# A nanobody at the helical surface of eIF4E

The starting design was a nanobody whose three CDR loops lay against a largely helical surface of the translation initiation factor eIF4E from Cyanidiaceae. All structures and effects on binding described here were judged from computed models of the interface, not measured.

Target sequence: MTGDQGSNETEQEKSVHPLQFSWTFWYDMPRGIKPSQENWSNNVKAFAEIDSVEKFWAVINNIVEPSRLPPGSNLHVFKQGIRPEWEDAMNEAGGKWVVTLPKKELARIDEFWLNSLIAILGEHFEAKASDDICGFVVSVRRDKGRLALWNKSALREDLRRSIGKRWREVLCERGLPRDLELEYMVHKDAMAYDRSYVGKALDRL

Starting nanobody: QVQLVESGGGLVQVGGSLRLSCVVSGSTFRYATVGWYRQAPGKRREMVADISGFGTTNYAGSVKGRFTISRDNAKKTSYLQMNNVKPEDTGVYYCRLSALIVYWGQGTQVTVSS

Structure prediction before any mutation:
């Protein structure tokens, strides 16, 4: 008599909570000389794709936090199909809200980063604002950190401000100093002034 | 599924102490923010305290200095130590877990008597 267990006797029960969008995690690390646009694209590596709450936590529980990454590192979390570069068609007309954390606040970068991801991926923004979000970047430097929230419609003031105001609420709930500004940078303006000028913020909050 | 079970509620005299516990079952405790909210009859549920997965705490002004929130990641448990309780602390205390989605416990009654 054979108690044949060759096929799957029980299908594994899954409790899956889908996200509204699928997201891709990317990483890049300094290689010395400041990369050109072409070289930067070749150095940015996708390492995870998620479409559920469970997969999000599986990634978060198994990666190195921003505070422990080498200076020069960037972590990017972008909607599936959007590359973390301004030249992507979804980013070309877009921009980003940026907060710069001075050295005093660097100890808090992991918390600000993770709580921002939770709000973005968990759809804590108004629906039209959430549809306009492209991705989120944390940048680790020796004496500062940056968090950047990218959207595709830089010149839609209603969407840009809805995104920025909600994101500021998320950050301030976790103790972002009120004197730290969020600055909005248009991707095209940075490229148009690449040789001659430092880009200027279109908007501040 | 993620479940939140509060315990430790009951009757306490004005000026006394009480410790509430919230045990979380499920996979999302370590980095999630866990907190305590309360609701008195006829009032809105209000935040009392929370603590992030990174140990950062927030307190409502009315409880600051009297209540202390803590967490034990190994036991997936949050504690609310309530000291020097006042009549206005009476209400149902709810545990809240904030991850990608928000989970609530069933609540535990705290009654402060003179």
């Amino acid at each position: 008599m054979t108690g044949d267990q060759g096929s799957n006797e029980t299908e594994q029960e899954k409790s899956v909570h889908p996200l509204q969008f699928s997201w891709t995690f990317w990483y890049d690390m300094p290689r010395g000389i400041k990369p050109s646009q072409e070289n930067w694209s070749n150095n940015v590596k996708a390492f995870a794709e998620i479409d559920s709450v469970e997969k999000f936590w599986a990634v978060i529980n198994n990666i190195v936090e921003p505070s422990r990454l080498p200076p020069g590192s960037n972590l990017h979390v972008f909607k599936q199909g959007i590359r973390p570069e301004w030249e992507d068609a979804m980013n070309e007309a877009g921009g980003k809200w940026v907060v710069t954390l001075p050295k005093k606040e660097l100890a808090r970068i992991d918390e600000f980063w993770l709580n921002s991801l939770i709000a973005i991926l968990g759809e804590h923004f108004e629906a039209k604002a959430s549809d306009d979000i492209c991705g989120f970047v944390v940048s680790v430097r020796r004496d500062k950190g940056r968090l950047a929230l990218w959207n595709k419609s830089a010149l839609r003031e209603d969407l840009r401000r809805s995104i920025g105001k909600r994101w500021r609420e998320v950050l301030c709930e976790r103790g972002l100093p009120r004197d730290l500004e969020l600055e909005y940078m248009v991707h095209k303006d940075a490229m148009a002034y690449d040789r001659s000028y430092v880009g200027k913020a279109l908007d501040r909050l | 599924q993620v479940q939140l079970v509060e315990s430790g509620g009951g009757l306490v005299q004005v000026g006394g102490s009480l410790r509430l516990s919230c045990v979380v079952s499920g996979s999302t405790f370590r980095y999630a923010t866990v907190g305590w909210y309360r609701q008195a009859p006829g009032k809105r549920r209000e935040m009392v305290a929370d603590i992030s997965g990174f140990g950062t705490t927030n307190y409502a002004g009315s409880v600051k200095g009297r209540f202390t929130i803590s967490r034990d990641n190994a036991k997936k448990t949050s504690y609310l130590q309530m000291n020097n309780v006042k009549p206005e602390d009476t209400g149902v205390y709810y545990c809240r877990l904030s991850a990608l989605i928000v989970y609530w416990g069933q609540g535990t009654q705290v009654t402060v008597s003179s």

Numbering is sequential along each chain and follows no antibody scheme. In CDR1, Thr28 and Tyr31 rested on target Trp57. In CDR2, Phe54 lay across target Asp110, Glu111 and Leu114, Ser52 and Thr56 hydrogen-bonded to Glu111, and Asp50 and Asn58 engaged target Arg174 and Glu173, respectively. In CDR3, Leu100 nestled among target Leu19, Val53, Phe56, Ile118 and Gly122.

## Round 1: Tyr31Asp/Asp50Pro

Binder Tyr31, which lay against target Trp57, Ile60 and Leu114, became aspartate, and Asp50, salt-bridged to target Arg174, became proline. The variant ranked far worse than the start and could not be placed reliably. Putting a charge on a hydrophobic patch, removing an ion pair or constraining the backbone could each have been responsible.

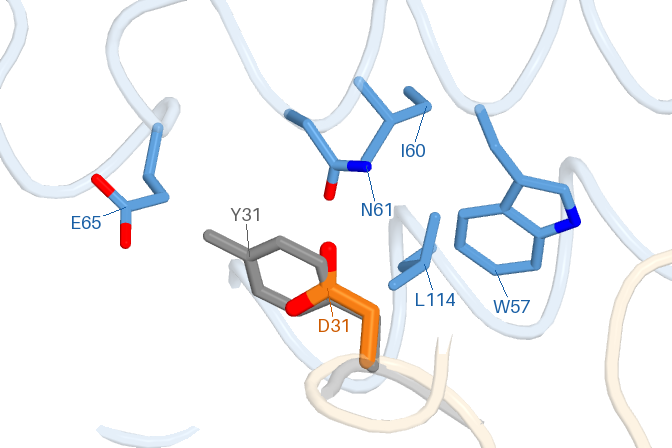
Tyr31Asp is overlaid on the earlier pose near target Trp57, Ile60 and Leu114, with the old side chain gray, the new one orange and target residues blue. In every panel, a dashed line is a polar contact in that particular model; some don't hold up in repeat predictions, and the text doesn't count them.

## Round 2: Phe54Gln

Glutamine replaced the binder ring that covered target Asp110, Glu111 and Leu114. This single edit ranked far worse, leaving no dependable binding geometry. A flexible amide was probably a poor substitute for a broad aromatic face against the leucine and the carbon portions of the two acids.

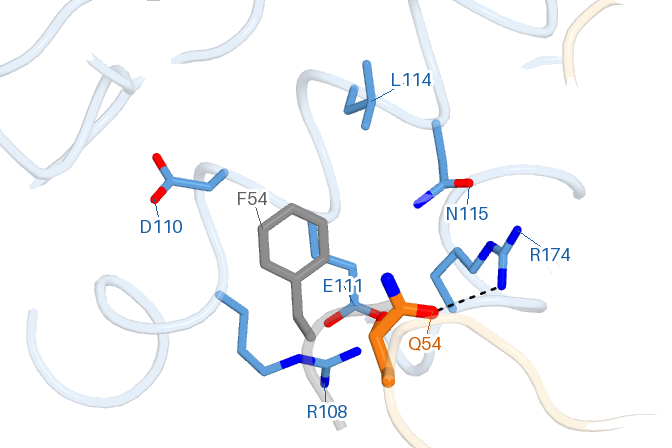
Phe54Gln is shown with target Asp110, Glu111 and Leu114.

## Round 3: Phe54Asn/Thr56Glu

The same ring became asparagine, while binder Thr56, a hydrogen-bond partner of target Glu111, became glutamate. The pair ranked far worse, so the start remained the working design. The model gave no trustworthy contacts, but loss of the ring and repulsion between glutamates were both plausible causes.

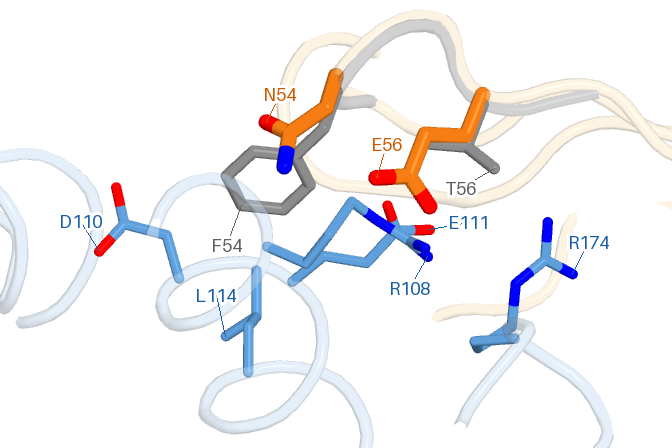
Phe54Asn/Thr56Glu is superimposed on the earlier pose beside target Asp110, Glu111 and Leu114.

## Round 4: Tyr31Arg

Arginine took the place of the binder tyrosine on target Trp57, Ile60 and Leu114. It ranked better, and this variant became the working design. Arg31 gave up Ile60 but still lay along Trp57 and Leu114, and it formed a salt bridge with target Glu65. Arginine probably suited the site because its long stem could cross the hydrophobic patch and deliver a positive charge to the acid beyond.

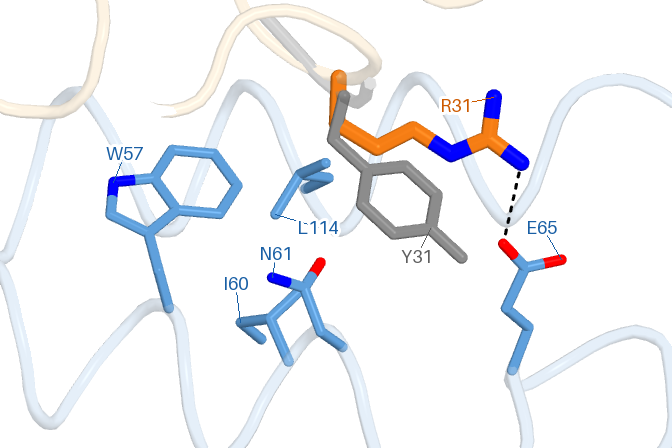
Tyr31Arg appears among target Trp57, Ile60, Glu65 and Leu114.

## Round 5: Arg31Met/Ala99Ser/Ile101Leu

Methionine replaced the binder's salt-bridging Arg31. Serine replaced Ala99, which touched target Trp57 and hydrogen-bonded to it through the backbone, and leucine replaced Ile101 on target His17. The combination ranked far worse and was dropped. Its placement was uncertain; methionine could not have kept the ion pair, although the CDR3 edits may also have mattered.

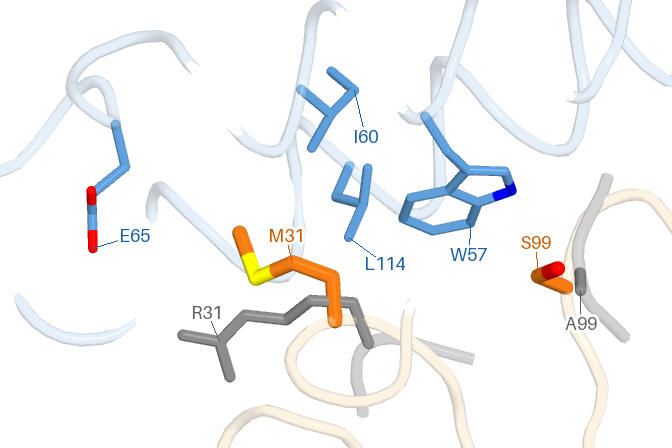
Arg31Met and Ala99Ser are drawn with target Trp57, Glu65 and Leu114.

## Round 6: Thr28Gly/Ile51Val/Phe54Gly

Glycines replaced binder Thr28, on target Trp57, and Phe54, on target Asp110, Glu111 and Leu114. Ile51, which only grazed target Arg174, became valine. The result ranked far worse than the working design, and no convincing complex emerged. Removing two contacting side chains probably cost packing and loosened the loops, though no edit was tested alone.

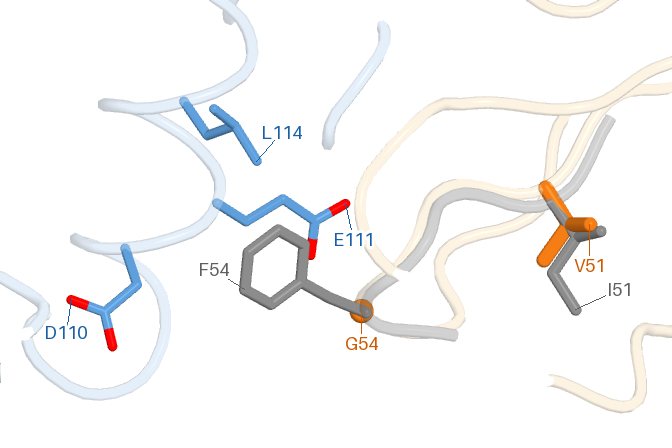
Phe54Gly and Ile51Val are shown with target Asp110, Glu111 and Leu114.

## Round 7: Phe54Tyr/Ile101Arg

Binder Phe54, over target Asp110, Glu111 and Leu114, gained a hydroxyl, and Ile101, against target His17, became arginine. The pair ranked better and was carried forward.

Tyr54 preserved the ring contacts and hydrogen-bonded to target Glu65. Arg101 kept His17, reached target Val53 and hydrogen-bonded to the backbone of target Pro18. Binder Asn58 lost its bond to the target's Glu173 backbone. Either edit may have helped, since each added a polar contact without sacrificing packing.

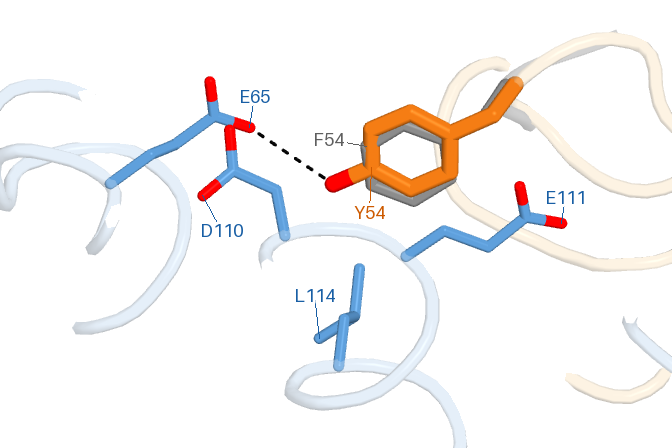
Phe54Tyr is seen beside target Glu65, Asp110, Glu111 and Leu114.

## Round 8: Thr28His/Asp50Ser/Asn58His

Histidines replaced binder Thr28, on target Trp57, and Asn58, now only brushing target Glu173 and Arg174. Asp50, the ionic partner of Arg174, became serine. This variant ranked far worse and was set aside.

His28 stayed on Trp57 and His58 bonded to the Glu173 backbone, but Ser50 scarcely reached Arg174, and binder Ser52 lost its packing there. The loosened hold on that arginine was the likeliest cost.

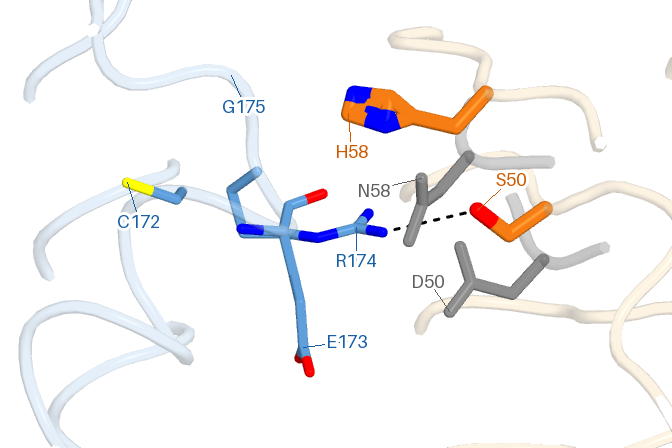
Asn58His and Asp50Ser appear near target Glu173 and Arg174.

## Round 9: Ala32Ile/Tyr54Phe

Binder Ala32, which had no consistent target contact, became isoleucine, and Tyr54 lost the hydroxyl bonded to target Glu65. The pair ranked worse, leaving the working design unchanged.

Ile32 reached target Trp57, Phe54 retained the ring packing, and binder Thr28 gained a hydrogen bond to target Asn61. However, binder Ala99 lost its backbone bond to Trp57, and Leu100 lost contact with target Leu19. The added bulk may have unsettled CDR3 in this setting.

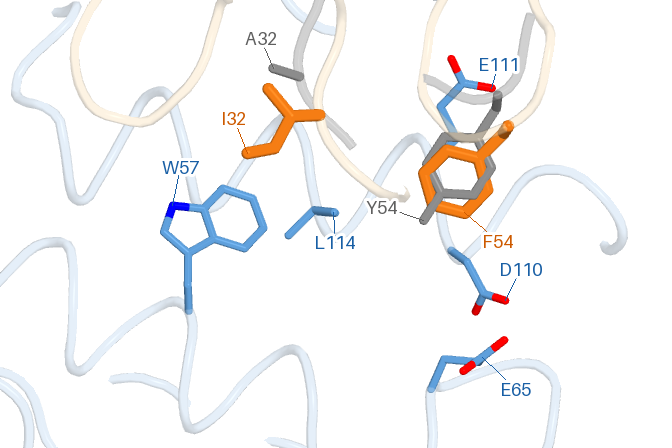
Tyr54Phe and Ala32Ile are drawn with target Trp57, Glu65 and Leu114.

## Round 10: Ala32Ile/Tyr54Phe/Ala99Gly

The same two edits were joined by glycine at binder Ala99, whose backbone bonded to target Trp57. This combination ranked better than the working design and replaced it.

Ile32 again met Trp57 and Phe54 kept its packing, while the Gly99 backbone hydrogen-bonded to target His124. Binder Arg101 lost contact with target Val53. Only Ala99Gly distinguished this variant from the previous one, so it made the difference in this background. Removing the methyl group probably gave CDR3 the room or flexibility to settle alongside Ile32.

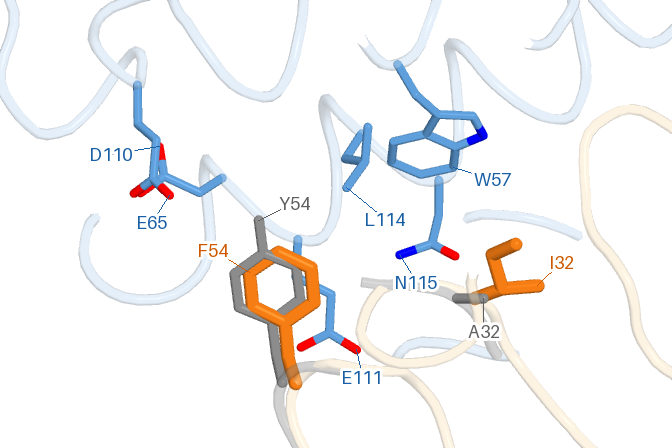
Tyr54Phe and Ala32Ile are shown among target Trp57, Glu111, Leu114 and Asn115.

## Round 11: Arg30Lys

Lysine replaced binder Arg30, which made only glancing contact with target Asn61. The ranking was about the same, and the arginine stayed. Lys30 had no persistent target partner, consistent with a peripheral position.

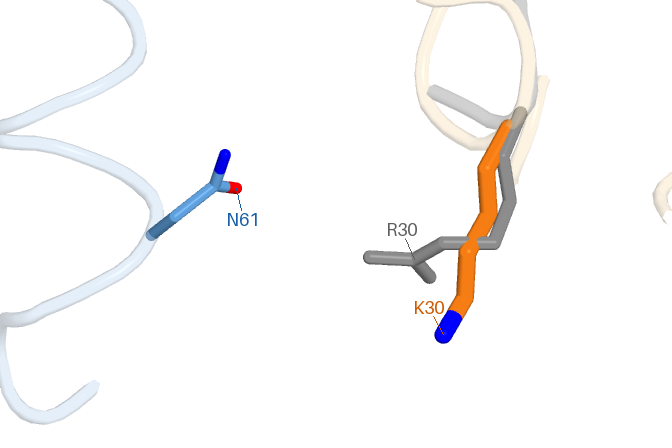
Arg30Lys is shown with target Asn61.

## Round 12: Thr33Ser/Ser52Gly/Gly99Lys

Binder Thr33, hydrogen-bonded to target Asn115 and Arg174, became serine. Ser52, which engaged target Glu111 and Arg174, became glycine, and Gly99, bonded to target His124, became lysine. Together they ranked far worse and were discarded.

Ser33 and Gly52 made only faint contacts, while Lys99 lay on target Val53 and Trp57. The nanobody shifted, and its Arg31 exchanged target Trp57, Asn61 and Leu114 for Ile60 and the Ile63 backbone. Bulk at position 99 and lost hydrogen bonds may both have contributed.

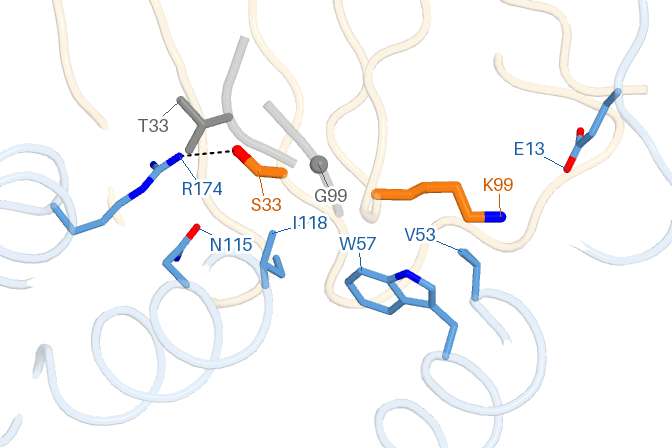
Gly99Lys and Thr33Ser appear with target Val53, Trp57, Asn115 and Arg174.

## Round 13: Thr28Tyr/Thr33Gln/Thr56Met

Three binder threonines were enlarged: Thr28 on target Trp57, Thr33 at target Asn115 and Arg174, and Thr56 at target Glu111. The variant ranked far worse, so all three threonines remained.

Tyr28 added contact with target Ala58, and Gln33 bonded only to Arg174. Met56 lay against target Arg108 and Glu111 without the former hydrogen bond. Among other rearrangements, binder Arg31 lost target Asn61 and Leu114. The new contacts apparently did not repay the loss of well-placed polar ones.

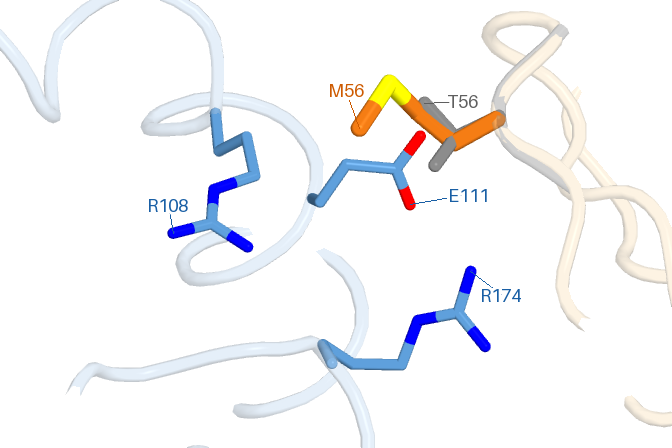
Thr56Met is drawn near target Arg108, Glu111 and Arg174, with the old binder overlaid on the new pose.

## Round 14: Arg31Tyr/Thr56Tyr/Gly99Ala

Tyrosines replaced binder Arg31, which spanned target Trp57, Leu114, Asn61 and Glu65, and Thr56, bonded to target Glu111. Gly99, at target His124, reverted to alanine. Ranking far worse, the variant was not kept.

The nanobody sat differently, with Tyr31 back on its original patch, Tyr56 on target Arg108, Arg174 and Gly175, and Ala99 skimming target Ile118 and His124. Reversing two favorable edits probably hurt, though Tyr56 may have shared the cost.

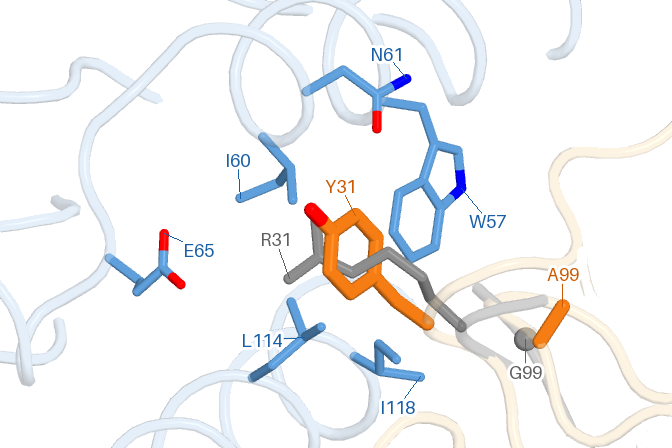
Arg31Tyr and Gly99Ala are seen with target Trp57, Glu65, Leu114 and Ile118.

## Round 15: Arg31His/Arg101Phe/Tyr103Leu

Histidine replaced binder Arg31, the partner of target Glu65. Phenylalanine replaced Arg101, at target His17 and Pro18, and leucine replaced Tyr103, which lightly touched His17. The set ranked far worse and was dropped. No reliable arrangement was predicted, but a shorter, mostly neutral histidine and a nonpolar phenylalanine were unlikely to reproduce the arginines' polar contacts.

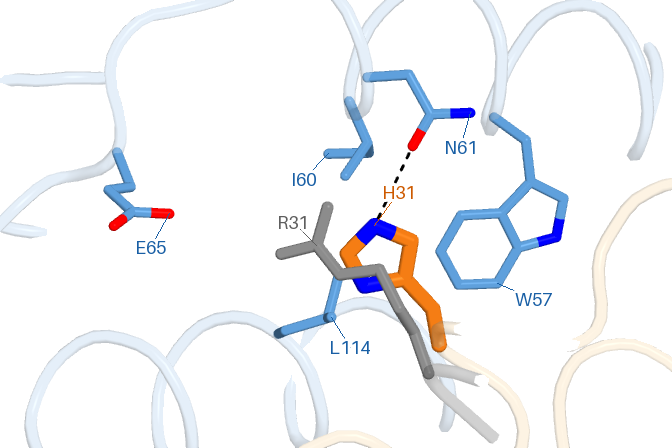
Arg31His is shown beside target Trp57, Asn61, Glu65 and Leu114.

## The resulting design

The best design came from round 10 and carried Tyr31Arg/Ala32Ile/Ala99Gly/Ile101Arg, with position 54 back at phenylalanine. It ranked far better than the start, and its interface was predicted with confidence.

Final nanobody: QVQLVESGGGLVQVGGSLRLSCVVSGSTFRRITVGWYRQAPGKRREMVADISGFGTTNYAGSVKGRFTISRDNAKKTSYLQMNNVKPEDTGVYYCRLSGLRVYWGQGTQVTVSS

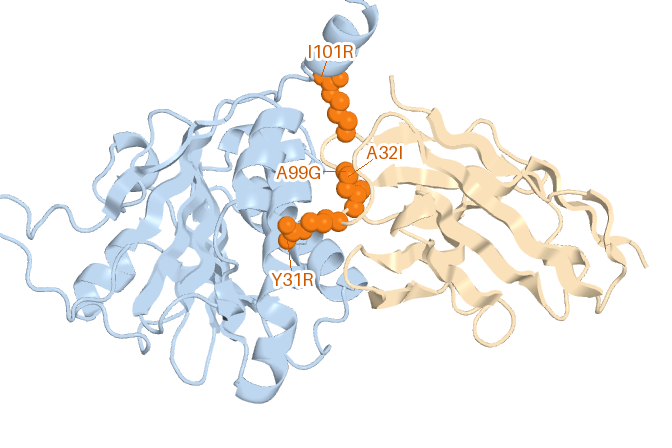
The final complex is shown with the target pale blue, the binder pale orange and the side chains that differ from the start as orange spheres.

## What the predictions favored

The predictions favored hydrophobic packing bordered by specific polar contacts. At binder position 31, arginine served both purposes, covering target Trp57 and Leu114 while reaching Asn61 and Glu65. Position 54 called for an aromatic ring, either phenylalanine or tyrosine. With Ile32 on target Trp57, glycine was preferred at 99. Leu100 occupied the hydrophobic site around target Phe56 and Ile118 but was never varied, and Arg101 held target His17 and Pro18, though its benefit was never isolated.

The best-ranked model also kept short polar side chains at binder Thr33, Asp50, Ser52 and Thr56, facing target Glu111, Asn115 and Arg174. Variants that disturbed this network ranked far worse, although each carried several edits. The predictions therefore argued against trading these residues for bulk or stripping their polar groups, as well as against removing the ring at 54, giving up the long cation at 31 or enlarging Gly99.